Designing a minibinder against the copper chaperone PCu(A)C

Our starting design is a 78-residue minibinder that lays its β-strands and neighbouring loops against the Sphingomonas copper chaperone PCu(A)C. Every structure and outcome here is a computational prediction, and none comes from an assay.

Target sequence: MIRQLLLPALLVLAACGQQGSPDIELHNAWARPTVGQAPAAVYVTIDNKSGSDDRLTGAFSDHAAMAMVHQNEFIDGVSKMRMAGEINIPAGETIEMTPGGTHVMLEGLRAPLKPGDRFDLVLRFKESGDKTVKVTVMKPEGQ

Starting binder: GVTFYVDENGYYDSDLADKIEDKTLDEAVEYLEDNVDDFEYDDEEYDGYDVEREDDQAAIVFYKDGDEYFSIQIYIVD

Folding the sequences together gives this model.
Amino acid sequence: MIRQLLLPALLVLAACGQQGSPDIELHNAWARPTVGQAPAAVYVTIDNKSGSDDRLTGAFSDHAAMAMVHQNEFIDGVSKMRMAGEINIPAGETIEMTPGGTHVMLEGLRAPLKPGDRFDLVLRFKESGDKTVKVTVMKPEGQ
Amino acid sequence: GVTFYVDENGYYDSDLADKIEDKTLDEAVEYLEDNVDDFEYDDEEYDGYDVEREDDQAAIVFYKDGDEYFSIQIYIVD
Repeated sequence: MIRQLLLPALLVLAACGQQGSPDIELHNAWARPTVGQAPAAVYVTIDNKSGSDDRLTGAFSDHAAMAMVHQNEFIDGVSKMRMAGEINIPAGETIEMTPGGTHVMLEGLRAPLKPGDRFDLVLRFKESGDKTVKVTVMKPEGQ
Repeated sequence: GVTFYVDENGYYDSDLADKIEDKTLDEAVEYLEDNVDDFEYDDEEYDGYDVEREDDQAAIVFYKDGDEYFSIQIYIVD
């Protein structure tokens, strides 16, 4: 009985054939509070749920004069921060920005970030275009 | 003392946090300023730095060619 009803309806499961549609989702955007003129690091999780590779090509926020994607690299045992070029976002993969790795740097903030503040960050993708995520400024945690 | 999170070049620096954990925020900032040369990670010198602070956090912001380049930010987490 159940098998008969599921087989016709489960051919809808072939809806996995939505290949080629841009489907970038942004999650868990956060930043630490800032003081004075200090720049901010913003961390975002990027899910590419499309059937196609994409590339992160830039960033923008109305809350800063400039937004750039940065990466930390280890070169000869030394950590160096560098402005990233375009970042590949492979089809079906999740890229999580974390402290010590990739982040969006905001420079020239219009005001210091306070705990609980929320603001928009725009990430620019080559195939999917601009995607906006709400960044939440997080209180520091004890260690 | 101060218990806080130290954000250095986009990562937590536990060695630095340990060195300042028993200081007040003012004393922690003084320690950072006294040791500022220890926090440059590139082979190139910075043009200078500024200290920013409020009641419960502080930053040392390094400049290169007139741009904000690098910061060490400390947060009281008590």

The binder's strands cover the target's Pro33–Pro39 loop. Binder Gln57, Gln73 and Tyr75 hydrogen-bond to that loop's backbone, while Glu54 forms a salt bridge with target Lys114. We compare each design with the parent, meaning the best design so far. All substitutions are in the binder.

1. In which direction does p.Tyr11Ile + p.Ala58Asp move binding? Downward, by prediction. In the parent, Tyr11 rests on target Gly100 and Ala58 grazes target Val35; the variant has no reliable placement. Losing a flat ring or putting a charge beside valine could each be responsible.

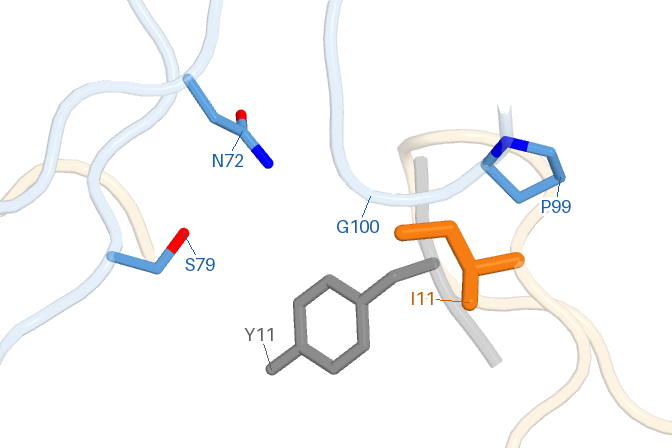
p.Tyr11Ile near target Pro99 and Gly100, with the old side chain gray, the new one orange and target residues blue. Throughout, dashed lines are the polar contacts of just the one model drawn; the text counts only contacts that most of the models share.

2. How does binding shift, if at all, with p.Tyr11Arg + p.Val77Glu? It is predicted to weaken, and the pose becomes uncertain. Val77 lies against target Glu141 and Gly142, so a glutamate there may be repelled. The ring over target Gly100 is also gone again.

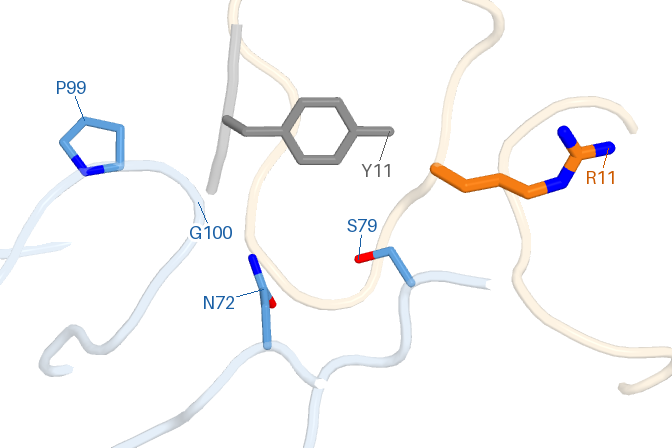
p.Tyr11Arg, laid onto the parent's pose, near target Pro99 and Gly100.

3. Is p.Asp7Gly + p.Ala59Leu + p.Tyr63Arg + p.Glu68Met tolerated without loss of affinity? No, predicted affinity falls. Asp7 has no steady contact, and Ala59 and Tyr63 only brush the target's Pro33–Pro39 loop. Methionine removes Glu68's charge from beside target Glu107, but also the carboxylate available to bond with the backbone of target Gly108. With no dependable pose, we cannot single out a cause.

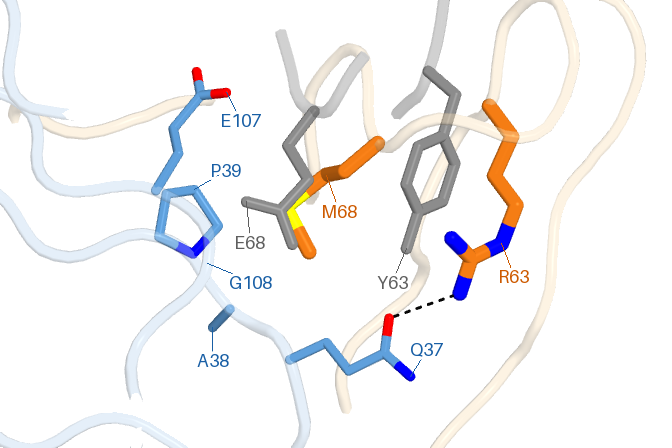
p.Glu68Met and p.Tyr63Arg with target Gln37, Pro39, Glu107 and Gly108.

4. Is p.Tyr11Gln + p.Glu54Trp predicted to bind more strongly? No, more weakly, and without a settled pose. Glu54 packs against target Val35 and pairs with target Lys114. Tryptophan cannot supply that charge, and glutamine lacks Tyr11's ring, so either loss may matter.

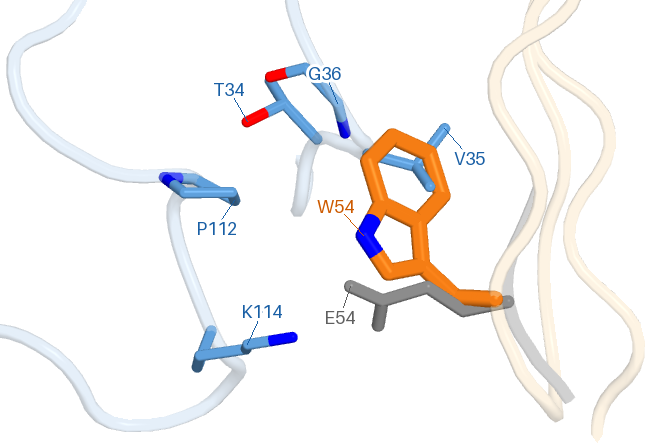
p.Glu54Trp, laid onto the parent's pose, near target Val35 and Lys114.

5. Which way does binding go with p.Glu8Arg + p.Ser71Ala? Sharply upward in the prediction, and this becomes the parent. Position 8 makes no steady contact before or after. Ala71 sits on target Pro39 as serine did, and its methyl group plausibly suits that nonpolar ring better. Elsewhere, binder Tyr5 gains target Pro140, Asn9's backbone bonds to target His103, and Asp56 pairs with target Lys139, while Tyr12 leaves target Gln143. Neither substitution can claim the gain alone.

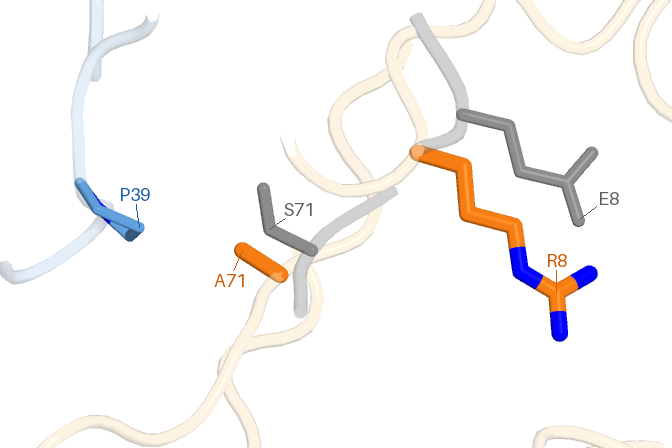
p.Glu8Arg and p.Ser71Ala, with target Pro39.

6. Can you tell how binding shifts with p.Tyr11Arg + p.Tyr12Ile + p.Glu52Leu + p.Tyr75Asn? Predicted binding drops steeply, leaving no trustworthy pose. In the parent, Tyr11 touches target Met81 and Gly100, Tyr12 meets target Pro99, and Glu52 covers target Val35 and Gly36. Tyr75 packs against target Arg32, Pro33 and Pro140 and bonds to Pro33's backbone. Asparagine is probably too short to do both jobs, though the other changes may contribute.

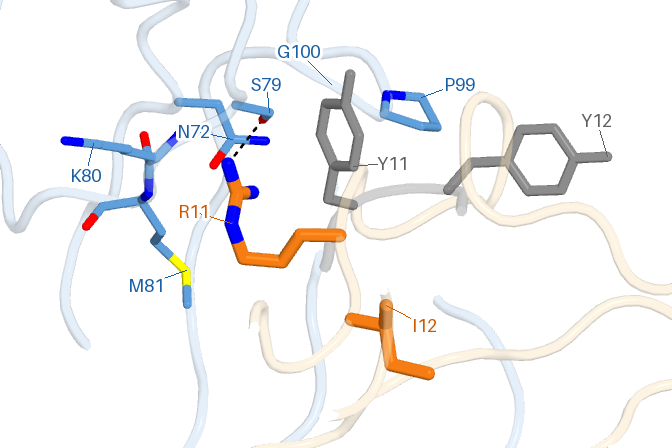
p.Tyr11Arg and p.Tyr12Ile near target Met81, Pro99 and Gly100.

7. Does affinity survive p.Tyr41Ala + p.Asp56Asn? No, the predicted loss is large, and the binder cannot be placed with confidence. Tyr41, on a helix, only skims target Met81, whereas Asp56 forms the salt bridge to target Lys139. Neutralising that aspartate is a plausible cause, but removing the tyrosine might also unsettle the helix.

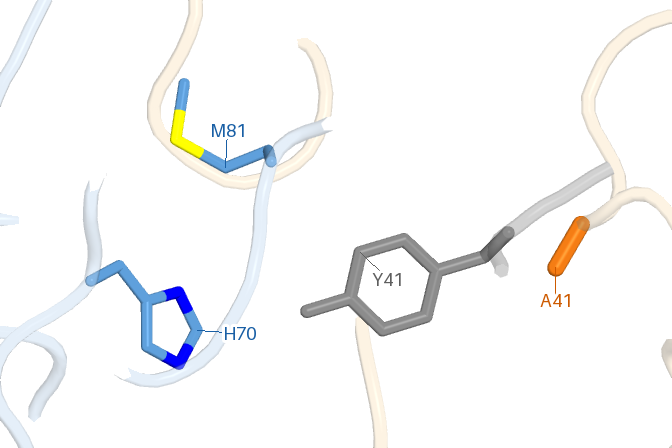
p.Tyr41Ala, laid onto the parent's pose, near target His70 and Met81.

8. Should we expect p.Gly10Ala + p.Ala58Gly to bind more strongly? Yes, it is predicted to, and it becomes the parent. Gly10's backbone bonds to target Tyr43; Ala10 instead bonds backbone to backbone with target Gly100 and packs on target His103. Position 58 still just grazes target Val35. Binder Tyr11 gains target Ser79, and Tyr41 gains target Val78 and a bond to Ser79's backbone, while Asn9 loses its bond to His103. The added methyl may seat this loop better, although it is not tested alone.

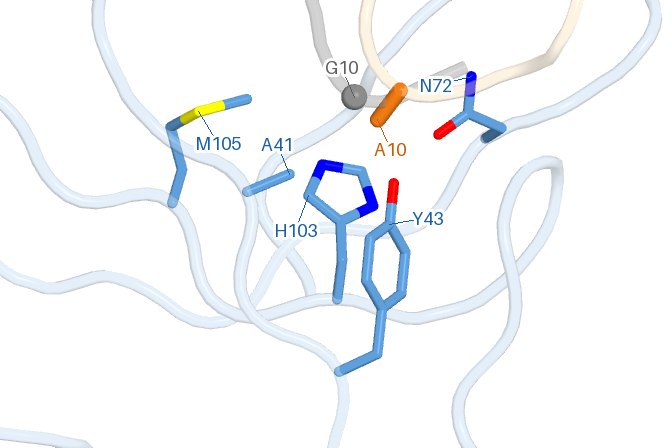
p.Gly10Ala with target Tyr43, Asn72 and His103.

9. In which direction does p.Tyr12Val + p.Gln73Trp take binding? Far downward, by prediction, with no convincing pose. Tyr12 hardly reaches target Pro99, but Gln73 lies on target Ala38 and bonds to the backbone of target Pro39. A bulky indole may not fit where that slender amide does.

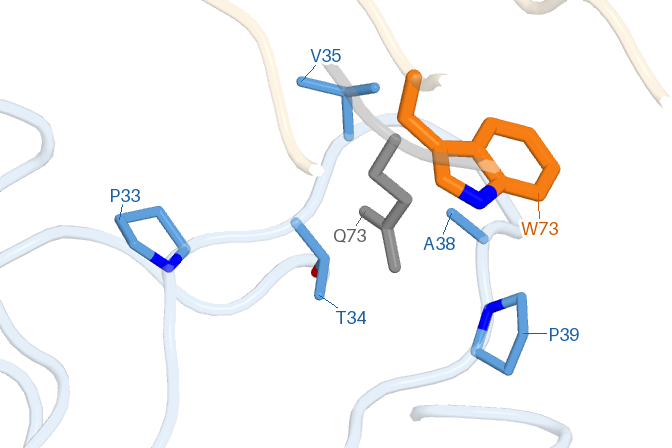
p.Gln73Trp near target Ala38 and Pro39.

10. What happens to binding with p.Ala10Tyr + p.Glu68Tyr? It is predicted to be much weaker. Tyr10 keeps alanine's contacts and adds target Ala41 and Met81. Tyr68 stays on target Pro39 and Glu107 and adds Met105, but lacks the bond to target Gly108; binder Val61 also leaves target Gln37. The extra packing does not explain the decline, though the large rings may strain the fit.

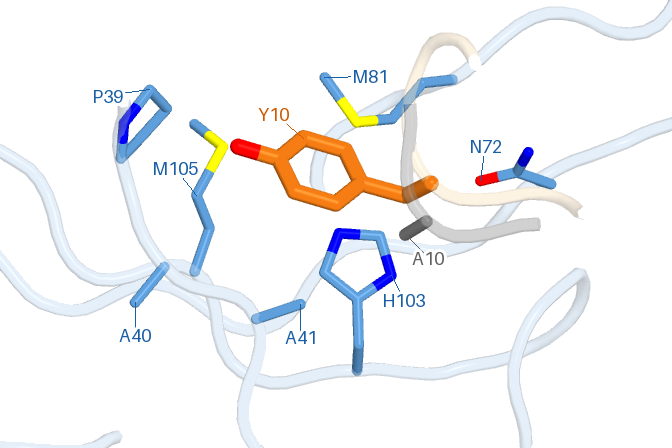
p.Ala10Tyr with target Ala41, Met81 and His103.

11. Is p.Tyr12Ile + p.Tyr41Val tolerated? No, predicted affinity falls heavily and the pose is unresolved. Tyr12's contact with target Pro99 is marginal, but Tyr41 now packs on target Val78 and Lys80 and bonds to Ser79's backbone. Valine, like alanine earlier, lacks its reach, although both designs also change another position.

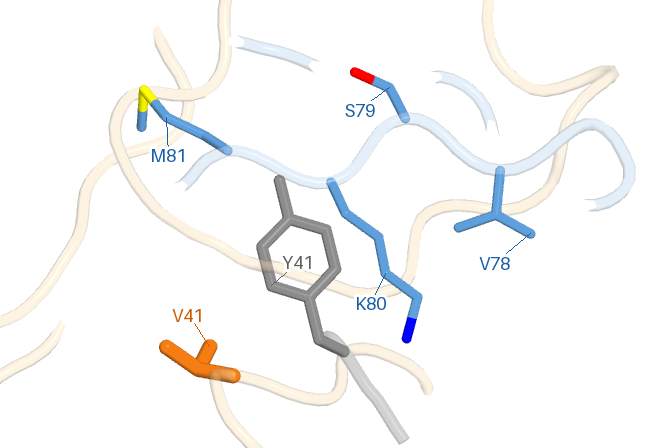
p.Tyr41Val near target Val78, Ser79 and Lys80.

12. Is stronger binding predicted for p.Glu52Asp + p.Glu68Tyr? No, far weaker binding, with no secure placement. Aspartate keeps Glu52's charge but may be too short to lie along target Val35 and Gly36. Tyrosine again replaces the glutamate against target Pro39 and Glu107, which makes it a suspect without isolating it.

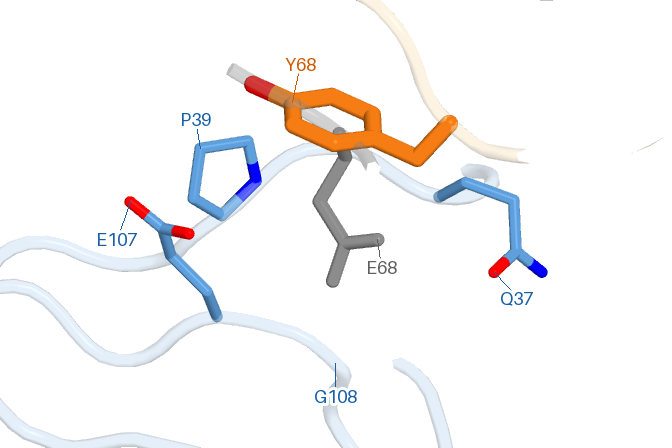
p.Glu68Tyr near target Pro39, Glu107 and Gly108.

13. Which way does p.Val2Lys + p.Asp43Phe + p.Gly58Ala + p.Tyr69Asn move binding? Upward in the prediction, giving us a new parent. Binder positions 2 and 43 make no steady contact before or after, and the restored Ala58 still grazes target Val35. Tyr69 only brushes target Met81, whereas Asn69 bonds through its backbone to target Glu107. That may help, but the credit cannot be divided. Binder Tyr41 and Glu68 lose their bonds to target Ser79 and Gly108, so those bonds appear dispensable.

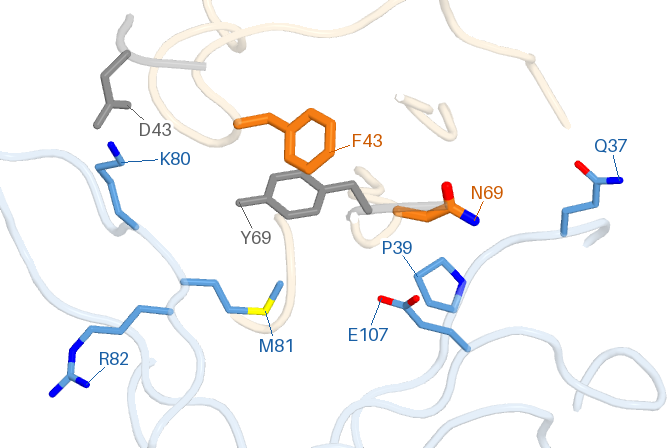
p.Tyr69Asn and p.Asp43Phe with target Lys80, Met81 and Glu107.

14. How does binding respond to p.Ala10Gly + p.Glu33Lys? Predicted binding falls sharply. Position 33 of the binder has no steady contact either way. Gly10 gives up target Gly100 and His103 and bonds to target Asn72 instead. Binder Asn9 loses target Asn72 and Met81, and Tyr11 loses target Phe74, although Tyr5 and Asp7 gain target Arg32. Taken with designs 8 and 10, this suggests that alanine is a good size here.

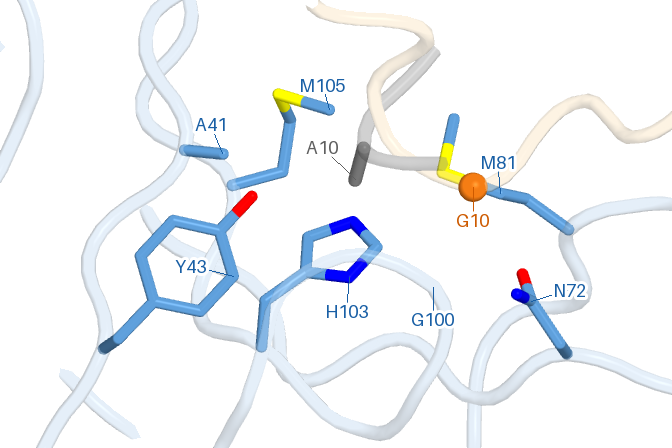
p.Ala10Gly with target Asn72, Gly100 and His103.

15. Can the binder take p.Asn9Phe + p.Ala59Pro without losing affinity? No, a large loss is predicted, and no reliable pose emerges. Asn9 packs on target Met81 and bonds through its backbone to target Asn72, where phenylalanine may crowd the loop. Ala59 only skims target Val35 and Ala38, but proline lacks a backbone NH and could disrupt the binder's strand.

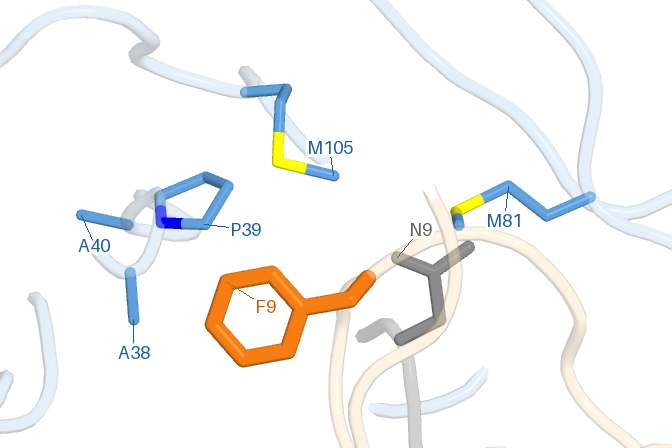
p.Asn9Phe near target Pro39, Met81 and Met105.

16. Is p.Glu52Leu + p.Val61Trp predicted to bind more strongly? No, much more weakly. Leu52 keeps target Val35 but loses Gly36, and Trp61 packs on target Pro39 where valine met Ala38. Binder Ala71 and Gln73 both lose Pro39, and Gln57's hydrogen bond moves from target Pro33 to Thr34. The indole seems to displace its neighbours, though leucine may share the blame.

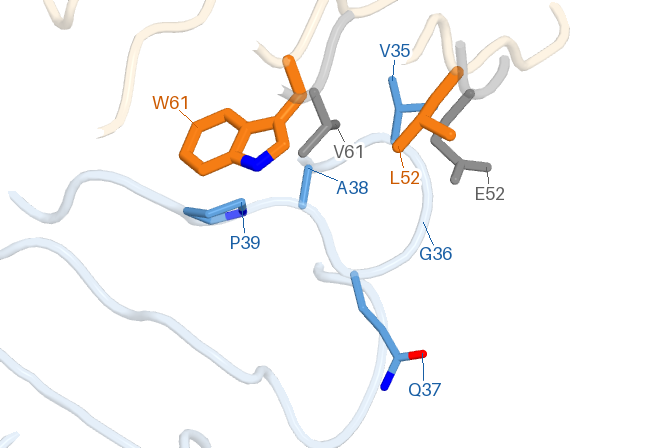
p.Glu52Leu and p.Val61Trp against the target's Val35–Pro39 stretch.

The best overall is design 13, predicted to bind far better than the start. It carries p.Val2Lys + p.Glu8Arg + p.Gly10Ala + p.Asp43Phe + p.Tyr69Asn + p.Ser71Ala.

Final binder: GKTFYVDRNAYYDSDLADKIEDKTLDEAVEYLEDNVDDFEYDFEEYDGYDVEREDDQAAIVFYKDGDENFAIQIYIVD

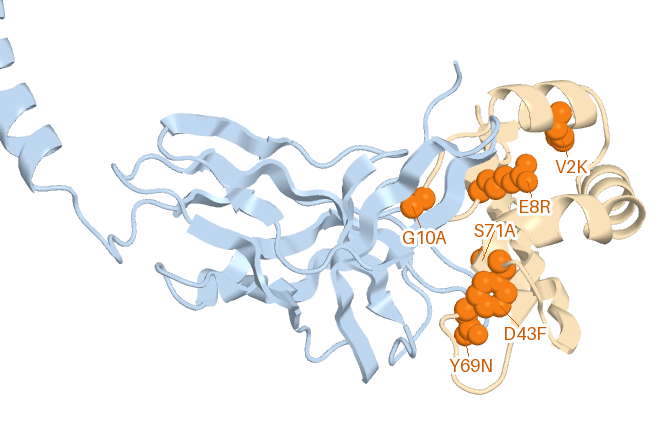
The final complex, with the target pale blue, the binder pale orange and side chains that differ from the start as orange spheres.

So what does this target want? Since substitutions always come in groups, our answers are inferences. Along the target's Pro33–Pro39 loop, the predictions favor small nonpolar side chains at binder positions 61 and 71, with Gln57, Gln73 and Tyr75 bonding to the target's backbone and Glu52 lying over its Val35 and Gly36. They favor acids at binder 54 and 56, facing target Lys114 and Lys139.

They also favor the binder's Asn9–Ala10–Tyr11 loop against target Asn72, Phe74, Met81, Gly100 and His103, and binder Tyr5 and Val77 against target Pro140. Binder Glu68 and Asn69 sit by target Glu107, with Glu68 bonding to target His70 despite the like charge nearby. The predictions argue against large rings at binder positions 9, 10, 61, 68 and 73, glycine at 10, proline at 59, losing the tyrosines at 11, 12, 41 or 75, and removing the acids that pair with the target's lysines.